# Reading the interface between a minibinder and a CBS domain protein

A proline in a surface loop sits at the middle of this site, with two helices of a 68-residue minibinder resting against it. It belongs to our target, a CBS domain protein.

Target sequence: MRVRNVMSTDVLAIDAEESVRDAVGRMLDRETGSVVVEKDGNPAGILTKVDVMTAGHEHDRPLSEIPVYAAASHPLITVEPSATVRAAAARMFDYGVHHLPVADGLDLVGVVTATDLLEAQDDLLREAHETDERRTEWED

Starting binder: SRTKQELINRLKELQEEAKDDPFLLKMAEDTEARVRLVSDEEFDKPVMFLQILRWNIEIIEDILKRLQ

Predicted structure:
Amino acid sequence: MRVRNVMSTDVLAIDAEESVRDAVGRMLDRETGSVVVEKDGNPAGILTKVDVMTAGHEHDRPLSEIPVYAAASHPLITVEPSATVRAAAARMFDYGVHHLPVADGLDLVGVVTATDLLEAQDDLLREAHETDERRTEWED
Amino acid sequence: SRTKQELINRLKELQEEAKDDPFLLKMAEDTEARVRLVSDEEFDKPVMFLQILRWNIEIIEDILKRLQ
């Protein structure tokens, strides 16, 4: 199973100088947990619900006064649409992230989330269980 | 091509230039922290990641110009 088979193609974007409050509004309107941060249409970072909570805690200011670039995760970490869902899960674990924008060359074509992987969980858990058992046997 | 350390050094220069703007300083610091997590093998492979890193640097530089 590949990232392209489970990703959302609805890529939400916001300019780096817009407010965190505006970003939250877009996340709520589209019922998504992340938004890609751009400047002049060029993707640079990502703002997640966790980043919003962290910004509120660290800056102790109204979200309307915090620019998105101050709260977002930079630089953007991506995955290819041809990558396996196992590889996407490993990247999420390695970078401590739960949202990966999907890049096909220089184009963002989607976002894959930890929730997307959970929704495929029958196949993912069977593959991970079989792989983990083989890896444990080899590594022991 | 440009080394991981050369890009980290540029981000440290930007941190000094942004020291009076806590938001740009945070952006530059967070960008450096994320670059340090990228393995040397991964850093040398993906054209998209290098372009995203350049765009982050350009965003910081552009905003610094406007605040001056």

That proline is target P75. Binder helix 2 runs past it and target Y69 and H74, helix 3 reaches target R91, and helix 4 lies along the target strand carrying N42, P43 and A44. Every structure and outcome here comes from computation, not from an assay. Each candidate is compared with the parent sequence, meaning the best design so far.

## The central loop and its borders

Binder I52, in helix 4, touches target A44, P75 and L76, while binder R66 pairs with target E17 but lies near the like-charged K39. What verdict would you give I52T with R66Q?

Prediction: Strongly favourable; computed binding rises sharply, and this becomes the parent sequence. T52 hydrogen-bonds to the backbone of target L76, and Q66 only grazes E17. The new bond and reduced charge repulsion may both contribute.

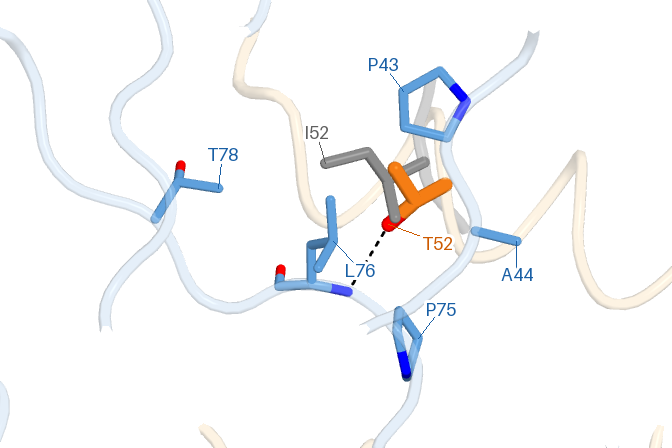
I52T beside target P43, A44, P75 and L76, with the old side chain gray, the new one orange and target residues blue. In every panel, a dashed line is a polar contact in that particular model; the text counts only contacts that most of the models share.

Also in helix 4, V47 has no steady partner and L53 leans on target P75. Would you expect V47P with L53T to keep, gain or lose binding?

Prediction: Likely to gain, and both replacements carry forward. P47 meets target G105, T53 stays against P75, and binder T52 adds bonds to the target backbone at P43 and A44. Proline may help shape the start of the helix.

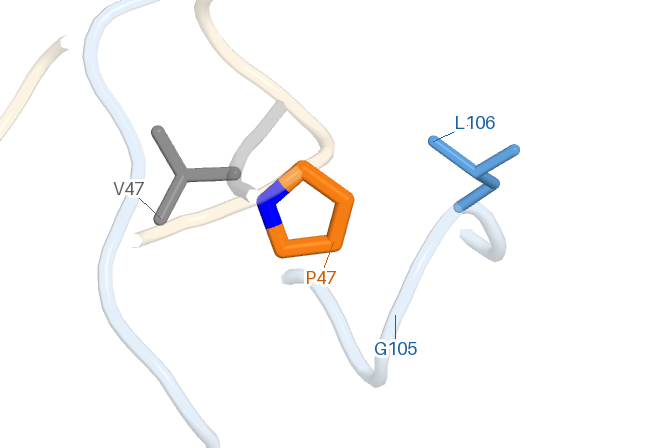
V47P beside target G105 and L106.

L24 in helix 2 touches target Y69, and E42 in helix 3 forms a salt bridge with target R91. Is L24Y with E42P positive, negative or null for affinity?

Prediction: Strongly negative, most likely. The binder can no longer be placed reliably on the target. Proline removes the charge and may distort helix 3, though tyrosine could also crowd Y69.

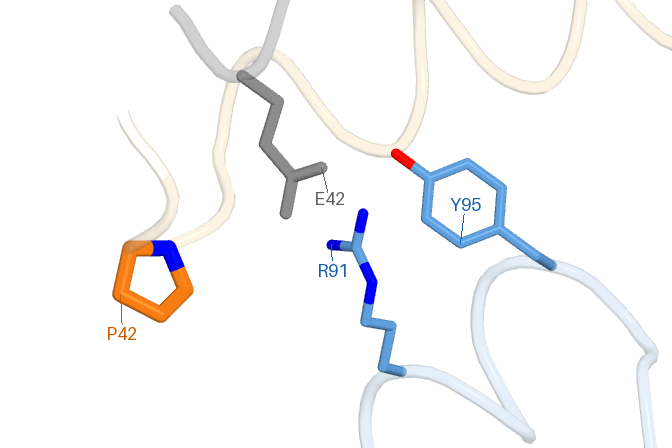
E42P laid onto the parent's pose, near target R91 and Y95.

In helix 2, M27 contacts target Y69 and H74, while R34 lies across target H74, P75 and I77 and hydrogen-bonds to the P75 backbone. Is M27Y with R34N likely to strengthen binding?

Prediction: No, it probably weakens it greatly. No dependable bound arrangement emerges. Asparagine seems too short to reproduce arginine's reach, and a rigid ring may fit less well than flexible methionine.

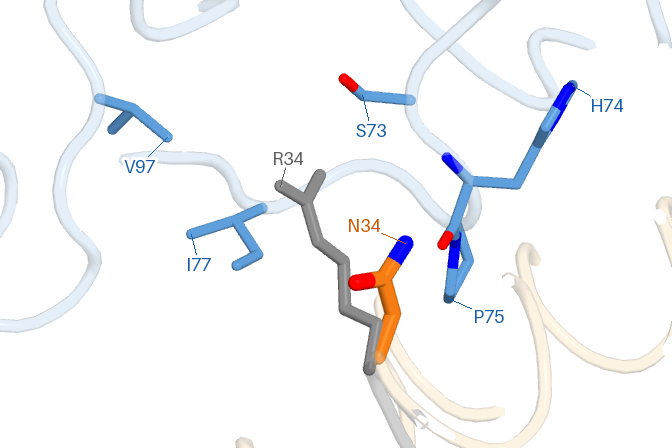
R34N laid onto the parent's pose, near target H74, P75 and I77.

## Helix 4 and the target strand

Binder P46, in the loop before helix 4, has no lasting contact, and binder W55 covers target N42 and P43. Should P46D with W55V go into the affinity-maturation round?

Prediction: Yes; the pair seems to boost modelled binding and joins the parent sequence. V55 touches target N42 and A44, and D46 brushes T78 and R91. Binder T31 and E42 gain hydrogen bonds to target H74 and Y95, respectively, while T52 loses those to P43 and A44. The smaller valine may let the binder settle differently.

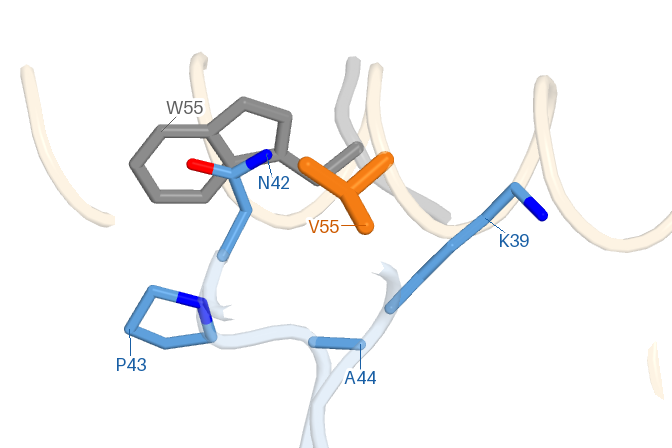
W55V beside target K39, N42, P43 and A44.

In helix 4, F49 rests on target P75 and I77, while N56 touches target H74 and hydrogen-bonds to the A44 backbone. What is your verdict on F49Y with N56M?

Prediction: Very unfavourable; computed binding falls steeply. Y49 keeps I77 and bonds to target R91 but leaves P75, and M56 hardly reaches A44. Methionine cannot replace asparagine's backbone bond, a plausible part of the loss.

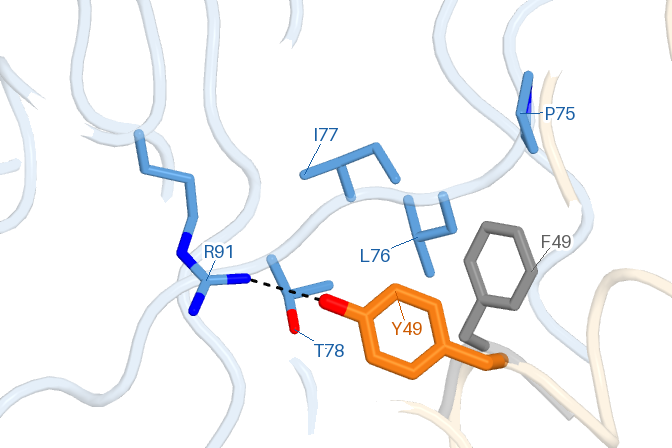
F49Y beside target P75, I77 and R91.

V35 in helix 2 touches target P75, and binder N56 has its bond to target A44. Does V35T with N56Q keep, gain or lose binding?

Prediction: Likely to lose a great deal. Q56 retains the bond, but T35 nearly leaves P75, and binder R34 loses its bond to that residue's backbone. Added polarity at 35 or extra length at 56 may disturb the fit around the loop.

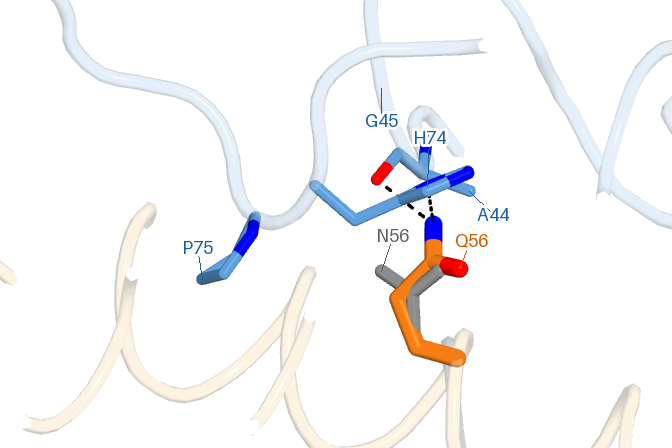
N56Q beside target A44, H74 and P75.

Binder R34 spans target H74, P75 and I77, while binder T52 nestles among target P43, A44, P75 and L76. Each bonds to the loop's backbone. How would you rate R34Y with T52S for affinity?

Prediction: Negative, most likely. Y34 keeps arginine's neighbours but lacks its bond to P75. S52 keeps the L76 bond but gives up P43 and P75. Either loss could matter.

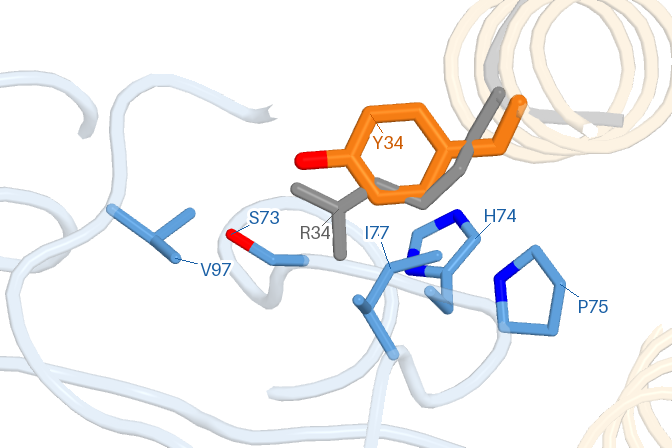
R34Y beside target H74, P75 and I77.

Farther along helix 4, binder E58 skims target K39, and binder D62 forms a salt bridge with it. Is E58D with D62E likely to strengthen binding?

Prediction: No, it probably weakens it severely. The binder adopts a different pose, with D58 just reaching target L106 and E62 just reaching target N42. Both charges are preserved, so side-chain length may matter, although the contacts do not explain so large a change.

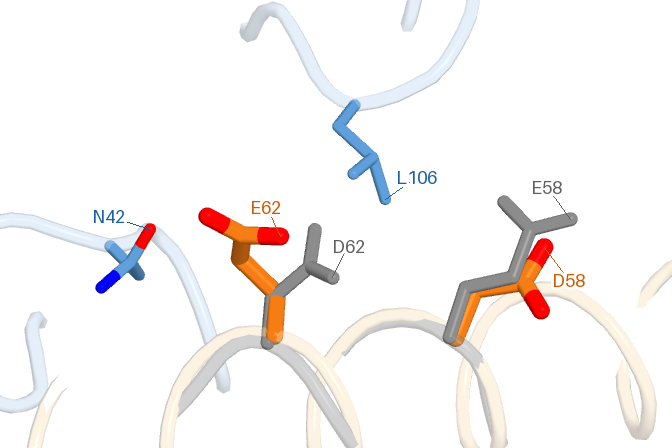
D62E and E58D near target N42 and L106, with the old binder laid onto the new pose.

## Around target H74, P75 and L76

T31 in helix 2 hydrogen-bonds to target H74, and binder F49 sits against target P75 and I77. Should T31Q with F49W go forward?

Prediction: No; the pair seems to undermine modelled binding. Q31 touches H74 and P75 without the bond, and W49 extends to target Y95. Binder T52 and T53 both lose P75, suggesting that the added bulk nudges helix 4 off the proline.

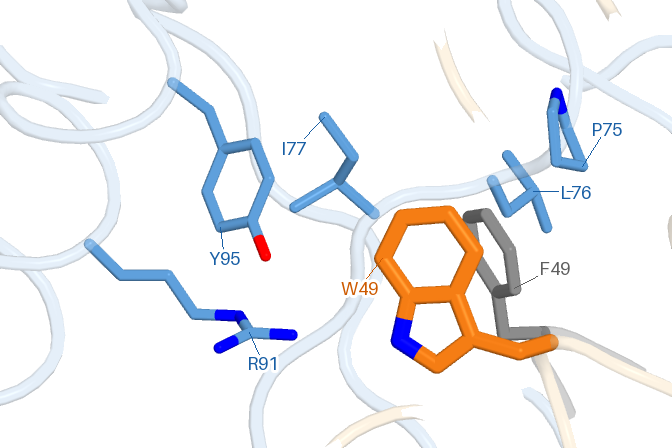
F49W beside target P75, I77 and Y95.

Binder P47 now touches target L106, and binder T52 holds the backbone of target L76. What verdict would you give P47Q with T52M?

Prediction: Unfavourable; computed binding goes down. Q47 scarcely meets L106. M52 keeps all of threonine's neighbours but lacks the hydrogen bond, so filling this space may not be enough.

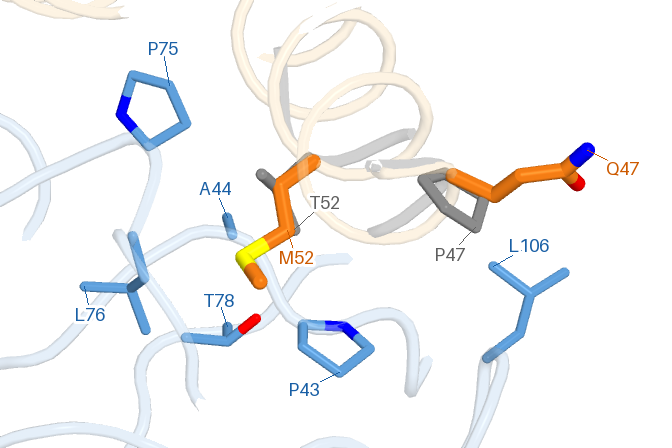
T52M and P47Q beside target P43, P75, L76 and L106.

K26 in helix 2 forms a salt bridge with target E58, while binder T52 sits between the strand and loop, bonded to target L76. Would K26H with T52Y keep, gain or lose binding?

Prediction: Likely to lose heavily. H26 trades the bridge for a bond to the backbone of target A70. Y52 touches target P43, L76 and T78 without the L76 bond, and several contacts elsewhere disappear. The ring may be too large here, and the lost bridge may add to the cost.

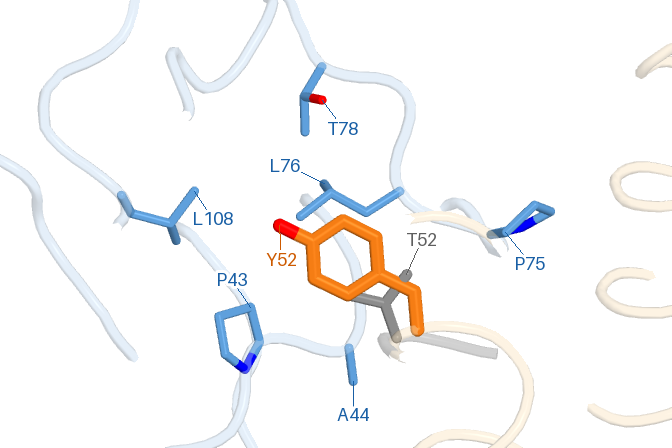
T52Y beside target P43, L76 and T78.

Binder L24 contacts target Y69, and binder T31 bonds to target H74. Is L24S with T31V positive, negative or null for affinity?

Prediction: Null, most likely, so the parent sequence stays. S24 almost loses Y69, while V31 lies against H74 and P75. Neither the leucine nor the hydrogen bond appears essential, though valine's nonpolar contact may offset a loss.

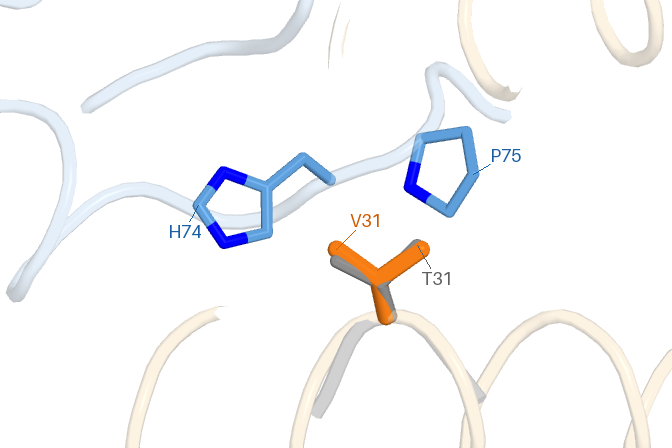
T31V beside target H74 and P75.

Now consider trimming both binder threonines that bond to this loop, T31 at target H74 and T52 at target L76. Is T31A with T52S likely to strengthen binding?

Prediction: No, probably neutral, and neither is kept. A31 touches target P75, and S52 preserves the L76 bond, suggesting that a small hydroxyl side chain suffices. This also points toward R34Y as the trouble in the earlier serine candidate, without isolating it.

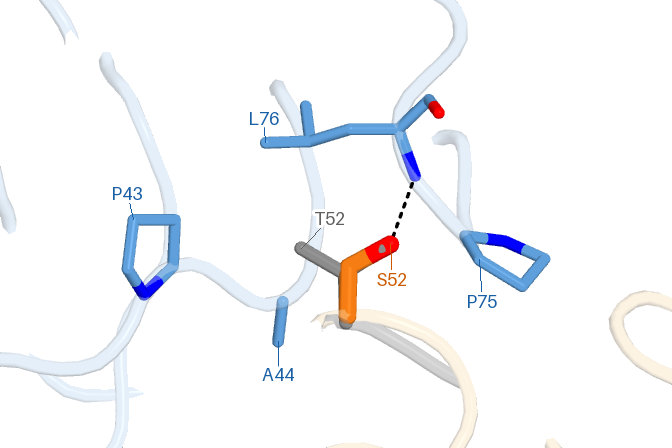
T52S beside target P43, A44, P75 and L76.

## The flanks of the site

Binder P47 and Q51, early in helix 4, both touch target L106. Should P47M with Q51F go into affinity maturation?

Prediction: Optional; modelled binding seems unaffected, and the parent sequence is unchanged. F51 keeps L106 and adds target N42 and P43, while M47 makes only glancing contact with L106. The effects may cancel, or this edge may contribute little.

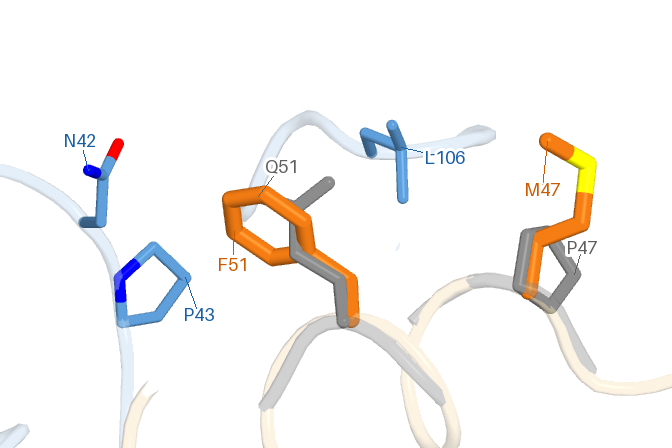
Q51F and P47M beside target N42, P43 and L106.

Binder M27 lies against target Y69 and H74, and binder F49 against target P75 and I77. What is your verdict on M27R with F49M?

Prediction: Unfavourable; computed binding drops. R27 adds hydrogen bonds to H74 and the Y69 backbone, but M49 loses I77 and binder T53 loses P75. The new bonds may not repay the cost of partly burying a charge or removing the aromatic ring.

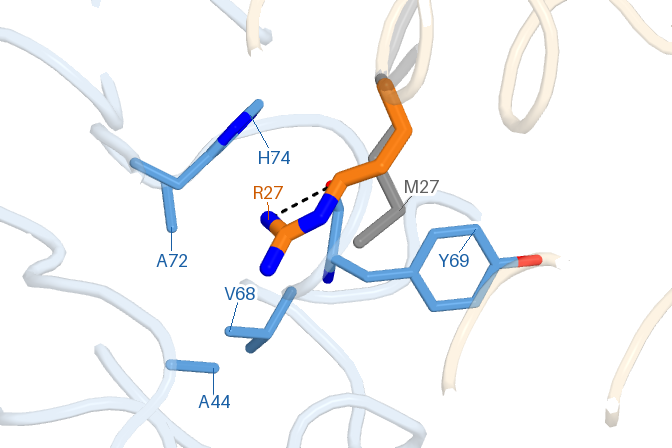
M27R beside target Y69 and H74.

Binder E42 pairs with target R91 and hydrogen-bonds to Y95, while binder D62 pairs with target K39. Would E42Y with D62N keep, gain or lose binding?

Prediction: Likely to lose by a wide margin. The pose changes, leaving Y42 faintly touching target D94 and N62 bonded to target N42. Both salt bridges are gone, which suggests that they help orient the binder.

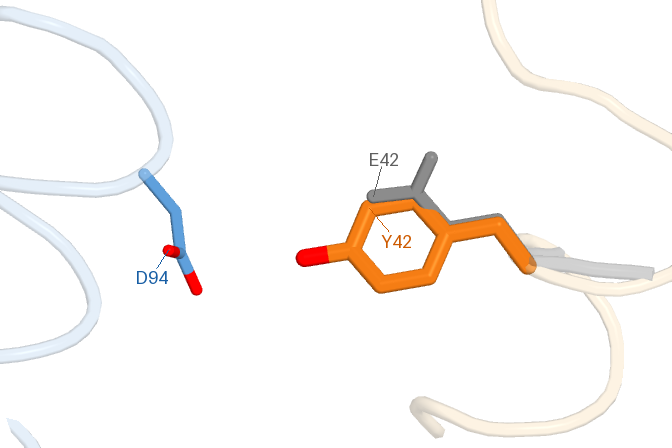
E42Y near target D94, with the old binder laid onto the new pose.

## The whole interface

The best design is the fifth candidate, which carries P46D, V47P, I52T, L53T, W55V and R66Q. It is predicted to bind far better than the start, with a confidently modelled interface.

Final binder: SRTKQELINRLKELQEEAKDDPFLLKMAEDTEARVRLVSDEEFDKDPMFLQTTRVNIEIIEDILKQLQ

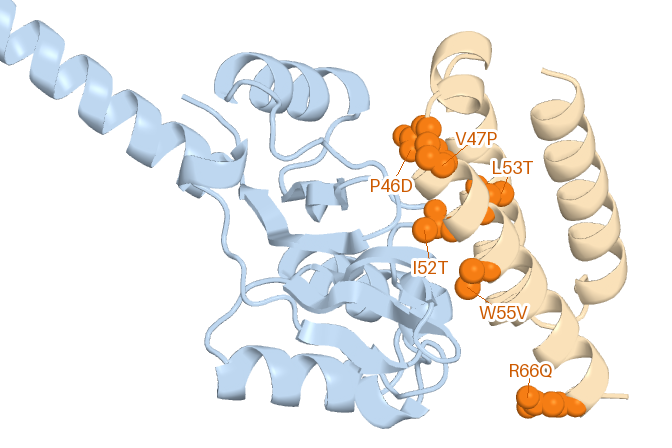
The final complex, with the target pale blue, the binder pale orange and side chains that differ from the start as orange spheres.

So what does this target want? Because the replacements come in pairs, each single-position preference is an inference. At the centre, the predictions favour binder side chains that hydrogen-bond to the target's backbone: a small hydroxyl residue at 52 for L76, arginine at 34 for P75, and asparagine at 56 for A44. Around them, they favour nonpolar contact from binder M27, V35 and F49 across target Y69, H74, P75 and I77, with compact valine at binder position 55. On the flanks, they favour keeping the binder's acids E42 and D62 opposite target R91 and K39.

Binder positions 24, 31, 47 and 51 appear to tolerate some change. The predictions argue against bulk at 52, longer side chains at 56, replacing R34 or F49, and disturbing the flanking salt bridges, even with replacements that preserve the charge.